# Replacements in a nanobody modelled against SdpR

Target, the bacterial transcriptional repressor SdpR: MPDLLSQKFSALADPTRRAMLARLAEGEACVSDLAAPFLTEMSLPAVTKHVKVLEKAGLVEKSRDGQRRPCSLKPEALQDVNQWLEQYRQLWEESLDRLDEYLKSVTAAQAEQEKSNKNAPRTKSDGRKSK

Starting binder, a 122-residue nanobody: QVQLVESGGALVQPGGSLRLSCAASGFTVSDSEMRWYRQAPGKEREWVATIDSGEGITAYEDSVKGRFTISRDDARNTVYLQMNSLKPEDTAVYYCAKVLNDDEDTPLDLSWGQGTQVTVSS

Co-folded model of the target and the binder:
Amino acid sequence: MPDLLSQKFSALADPTRRAMLARLAEGEACVSDLAAPFLTEMSLPAVTKHVKVLEKAGLVEKSRDGQRRPCSLKPEALQDVNQWLEQYRQLWEESLDRLDEYLKSVTAAQAEQEKSNKNAPRTKSDGRKSK
Amino acid sequence: QVQLVESGGALVQPGGSLRLSCAASGFTVSDSEMRWYRQAPGKEREWVATIDSGEGITAYEDSVKGRFTISRDDARNTVYLQMNSLKPEDTAVYYCAKVLNDDEDTPLDLSWGQGTQVTVSS
């Protein structure tokens, strides 16, 4: 049986399911309201299978009250997905920091070269032996 | 072999009510998702309402929600559309449809009836 984090990533790997979650982020909805935008392209059973995948992954819950049975996002359902992604944010920031340090060093070297050229005492043909 | 025959279309006044029927043969309506569509003059056919197989979960297009009710009579193998509080913009040919596929990876495929005309005007 796959672990819950894997189930969440699997559930999120579908654009229809992500659109459903975006709608539920605005508030709860019954299955019929959630399904309506998709019925031009798919059957109602196909839409309800997507909702079941979201529910099984722990991203969505259904009310048990009455015949409406609205769906809603489960609180903090994506916290472990976010925690997993966070470890990679630092790698990205470190790459940007290294680029920033390189750009600053090139700019500072140009400023120091210009300052040295203006203030350097003249040395007679001493031969900068760069050999 | 699948046949859908709509009936009950009529001329009604705004605010009136009408019940459409869709008699099905060649399959059992409770085993299929059944839908109503409508097509106004010069417009594309649009989804109106659906009733799912088995438990009969229903869904409606926003403009008809609260005014139209889809239902079925399994003993008569018939699907209904009760239309209340009718408006001139409800004027259209109404079609019954059977969903032929329920695979989430397959494009929607429908079998159609011949349609019944509903006209709402004073």

The site on SdpR is mostly helical, taking in R17, V31 to D33, A36, L39 and much of L44 to V53. Loops contribute D14 and T40 to S43. Numbering runs sequentially along each chain and follows no antibody scheme. All structures and outcomes here are computed predictions about the interface, not measurements.

## Design 1: E33->I

The starting nanobody has no reliable pose, so the contacts of its CDR1 residue E33 are unknown. Would replacing this acid with a hydrophobic isoleucine be expected to raise or lower binding?

Result: Lower it, most likely. The pose remains uncertain and offers no explanation. The start stays the running best.

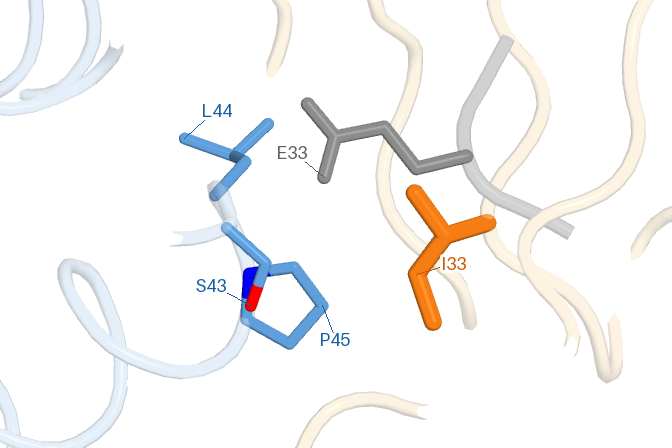
E33->I is shown with the old side chain in gray, the new one in orange and target S43, L44 and P45 in blue. Here and below, any dashes link polar atoms that lie close in one sampled model; a bond that most other predictions lack is treated as absent in the text.

## Design 2: P107->I

Binder P107, in CDR3, has no known partners. Does isoleucine, which frees the backbone from proline's ring, improve predicted affinity?

Result: No, predicted affinity drops, and P107 stays. There is no dependable pose to show why.

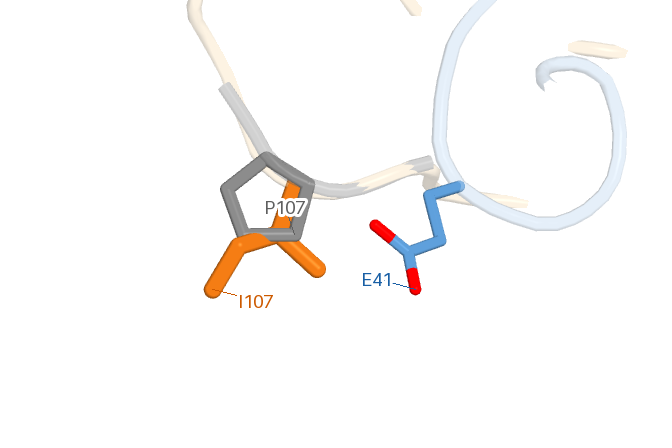
P107->I is shown with target E41.

## Design 3: L108->F

What binder L108 in CDR3 touches is also unresolved. Does a larger, aromatic phenylalanine raise modelled binding?

Result: It doesn't; it lowers modelled binding. The ring's contacts cannot be assigned, and the replacement is dropped.

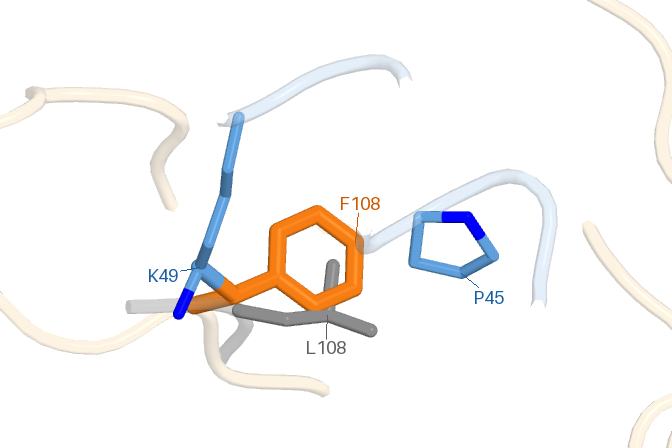
L108->F is shown with target P45 and K49, the old binder overlaid on the new pose.

## Design 4: T58->V + T106->L

Two binder threonines with unknown contacts, T58 in CDR2 and T106 in CDR3, become hydrophobic. Does this design retain, exceed or fall short of the running best's predicted binding?

Result: It is predicted to fall short, and neither replacement is kept. The pose is still unsettled, and their effects cannot be separated.

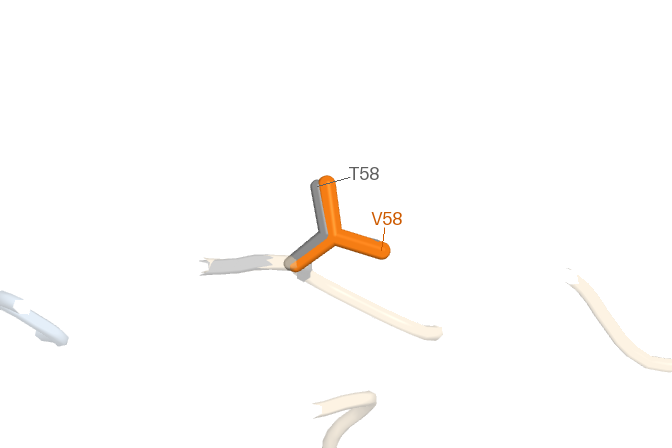
T58->V is shown with the old binder overlaid on the new pose and no target residue near enough to draw.

## Design 5: L108->N

Binder L108, its partners undetermined, becomes a polar asparagine. Relative to the running best, should binding rise or fall?

Result: It is expected to fall, so leucine stays. No trustworthy contacts emerge to account for this.

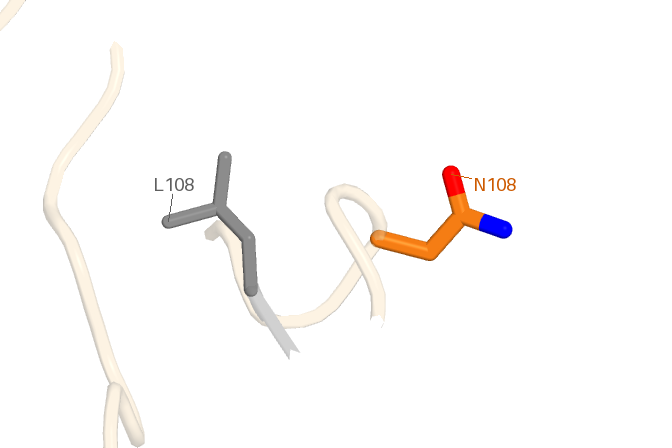
L108->N is shown with the old binder superposed on the new pose and no target residue nearby.

## Design 6: L108->D

The same unplaced binder leucine becomes a negatively charged aspartate. Can you tell whether predicted affinity improves?

Result: No, predicted affinity drops, again without a reliable pose. Leucine stays, having outperformed aromatic, polar and acidic alternatives for reasons that are unclear.

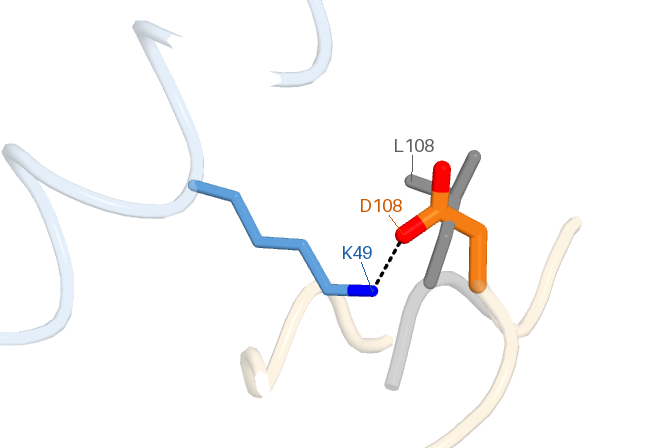
L108->D is shown with target K49, the old binder overlaid on the new pose.

## Design 7: T58->L

Binder T58, with no established contacts, trades its small hydroxyl-bearing side chain for leucine. Does this raise computed binding?

Result: It doesn't; computed binding falls, and the pose is too uncertain to interpret. The start remains the running best.

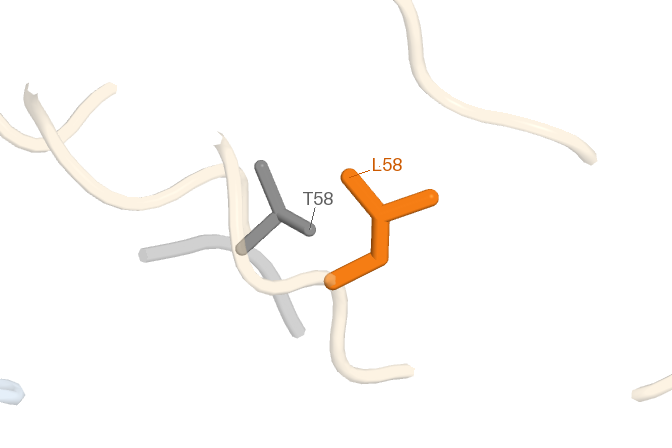
T58->L is shown with no target residue close enough to draw.

## Design 8: E104->M

Binder E104 lies in an acidic stretch of CDR3 and has no assignable partners. With methionine there, does the design retain, exceed or fall short of the running best's predicted binding?

Result: It is predicted to exceed it by a wide margin and becomes the running best. The nanobody now takes a defined pose, with M104 resting against target A46, K49, H50 and V53. A flexible, nonpolar side chain probably suits this helix face, where burying glutamate would mean stripping water from a charge.

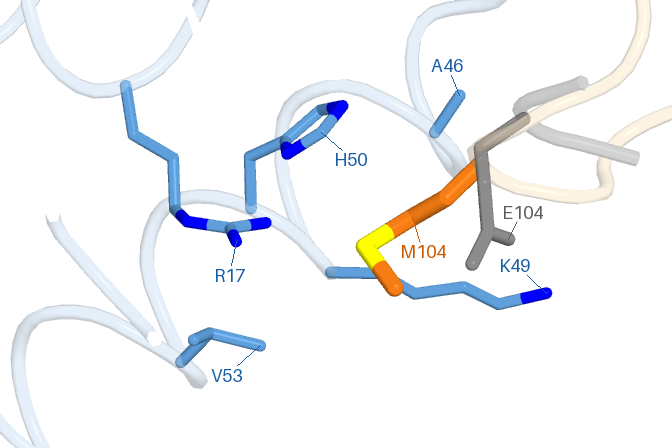
E104->M is shown with target R17, A46, K49, H50 and V53.

## Design 9: I57->L

Binder I57, in CDR2, only grazes target L44. Would its isomer leucine be expected to raise or lower binding?

Result: Raise it, most likely, and L57 is carried forward. It nestles against target V31 and L44. Leucine branches farther from the backbone, which may bring its methyl groups closer to this hydrophobic patch.

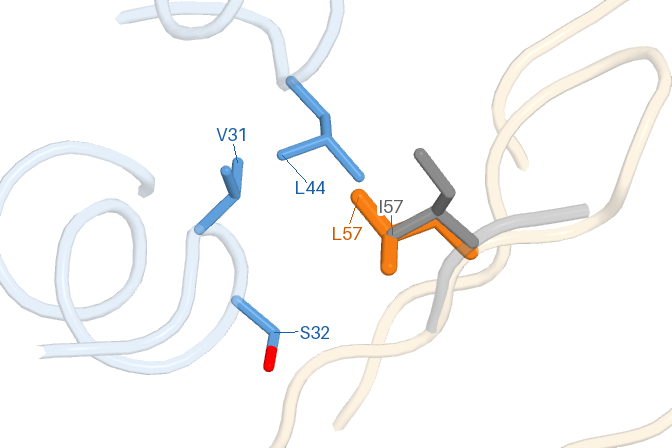
I57->L is shown with target V31, S32 and L44.

## Design 10: E33->T

In the running best, binder E33 lies against target S43, L44 and P45 and hydrogen-bonds to the L44 backbone. Does threonine improve predicted affinity?

Result: No, predicted affinity drops sharply, and E33 stays. The design no longer has a reliable pose. Threonine is probably too short to replace the carboxylate's bond to the backbone. Isoleucine, in design 1, cannot make that bond either.

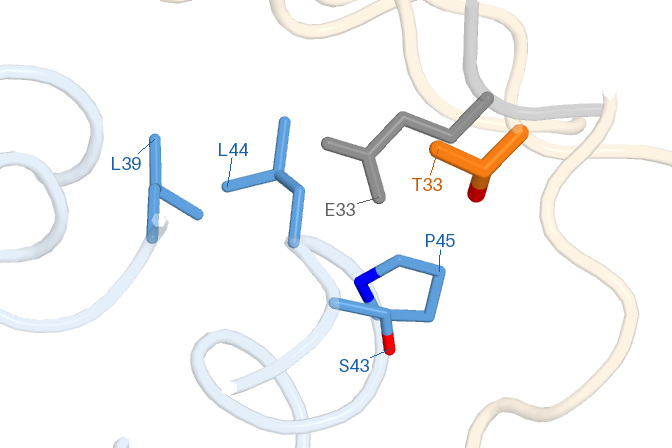
E33->T is shown with target L39, S43, L44 and P45.

## Design 11: S53->G + D105->Y

Binder S53 in CDR2 makes no consistent target contact, while binder D105 in CDR3 sits near the like charge of target D14. Does this pair of replacements raise modelled binding?

Result: It does in the prediction, and both join the running best. G53 still lacks a steady partner, but Y105 hydrogen-bonds to target R17 and leans on H50. Backbone hydrogen bonds also appear from binder T58 to target S32 and from binder M104 to target H50. Trading charge repulsion for tyrosine's contacts plausibly helps, though glycine may also let CDR2 adjust. Neither replacement is tested alone.

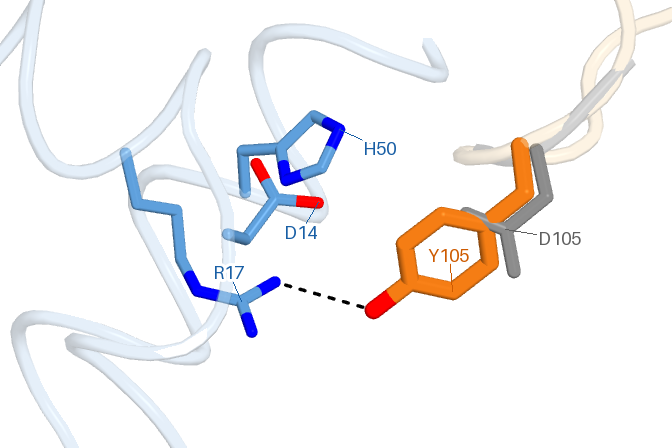
D105->Y is shown with target D14, R17 and H50.

## Design 12: L57->V + Y105->N

Binder L57 now contacts only target L44, and binder Y105 engages target R17 and H50. With both made smaller, is predicted binding retained, raised or reduced?

Result: Predicted binding falls short of the running best, which stands. V57 still meets target L44, but N105 merely brushes target D14 and H50. Binder E33 loses its contact with target P45, and binder T58 its bond to target S32. Losing tyrosine's reach and ring may be the cause, although valine could share responsibility.

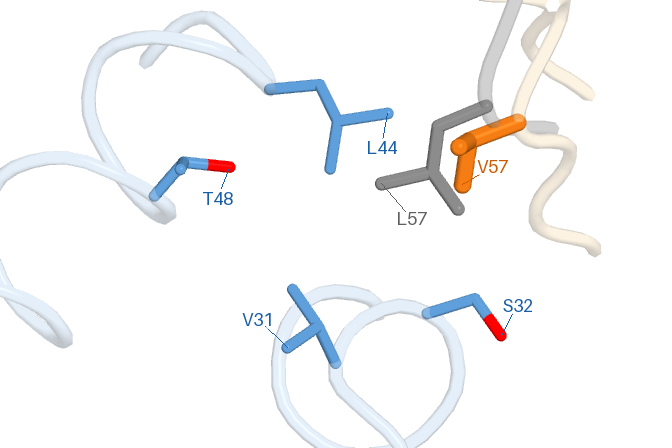
L57->V is shown with target V31, S32, L44 and T48.

## Design 13: T58->S

Binder T58 hydrogen-bonds through its backbone to target S32. Would serine, one methyl group smaller, be expected to raise or lower binding?

Result: Neither; predicted binding is about unchanged, and T58 stays. S58 makes only glancing contact with target S32, suggesting that neither the methyl nor that bond is decisive.

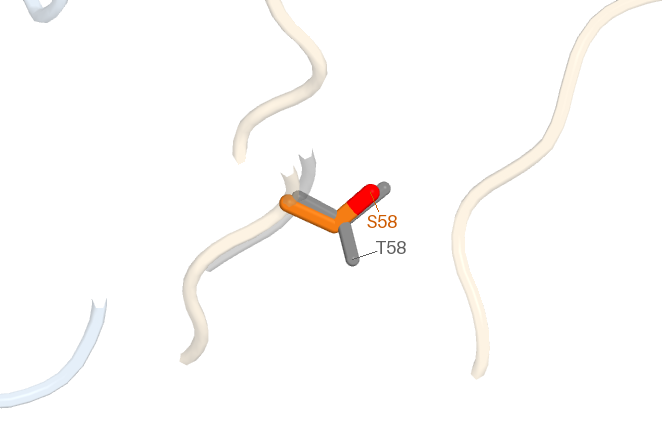
T58->S is shown with no target residue within drawing range.

## Design 14: R35->H

Binder R35, in CDR1, lies against target L39 and hydrogen-bonds to the backbone of L39 and M42. Does histidine improve computed affinity?

Result: No, computed affinity drops steeply, so R35 stays. H35 scarcely reaches target L39. Binder E33 and D52 also lose their packing with target P45, and binder M104 loses its bond to target H50. Histidine probably lacks the length and multiple donors to bridge the two backbone carbonyls, loosening the wider interface.

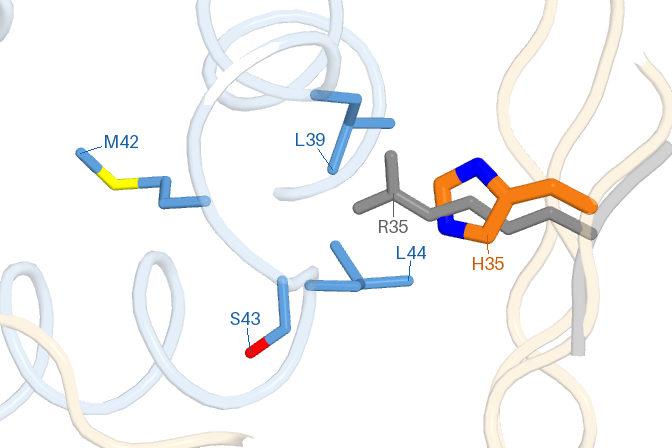
R35->H is shown with target L39, M42, S43 and L44.

## Design 15: N101->Y

Binder N101, in CDR3, lightly touches target S43. Does a bulkier tyrosine raise predicted binding?

Result: It doesn't; predicted binding falls greatly, and N101 stays. The pose becomes unreliable, so contacts cannot explain the loss. The ring may crowd the interface or disturb the shape of CDR3.

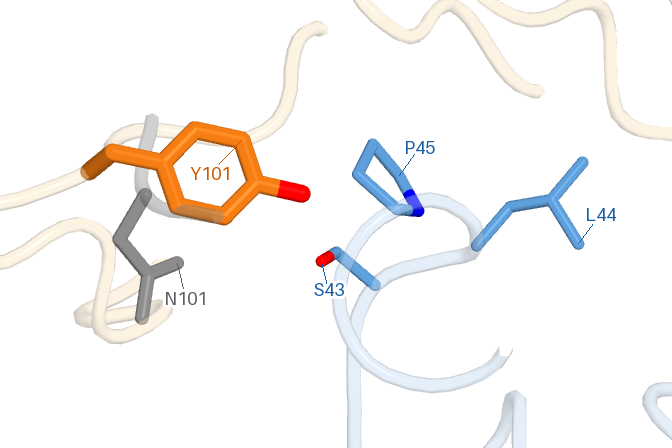
N101->Y is shown with target S43, L44 and P45, the variant overlaid on the earlier design's pose.

## The best design overall

The best design carries S53->G + I57->L + E104->M + D105->Y. It is predicted to bind far better than the start, with moderate confidence in its modelled interface.

Its sequence: QVQLVESGGALVQPGGSLRLSCAASGFTVSDSEMRWYRQAPGKEREWVATIDGGEGLTAYEDSVKGRFTISRDDARNTVYLQMNSLKPEDTAVYYCAKVLNDDMYTPLDLSWGQGTQVTVSS

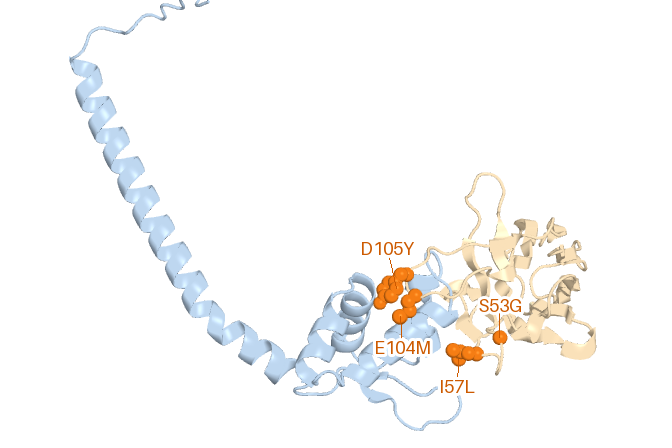
The whole complex shows SdpR in pale blue and the nanobody in pale orange, with side chains that differ from the start as orange spheres.

## What SdpR wants from a binder

In CDR3, the predictions favor a flexible hydrophobic side chain at 104, methionine, against target K49, H50 and V53. Beside it they favor tyrosine at 105, reaching target R17 and H50, though its gain is seen only together with binder G53. In CDR2, leucine at 57 suits target L44.

They also favor long, charged side chains that bond to the target's backbone: binder E33 to target L44, and binder R35 to target L39 and M42. Around these, binder L108 lies along target E41 to S43, and framework W47 covers target A36 and L39. Binder K65 and D102 form salt bridges with target D33 and K49, respectively, although no design tests them.

The predictions argue against shortening binder residues 33 or 35, placing a bulky ring at 101, or keeping an acid at 104 and perhaps 105. More tentatively, since the evidence comes from uncertain poses, they disfavor hydrophobic replacements at binder 58, isoleucine at 107 and giving up leucine at 108.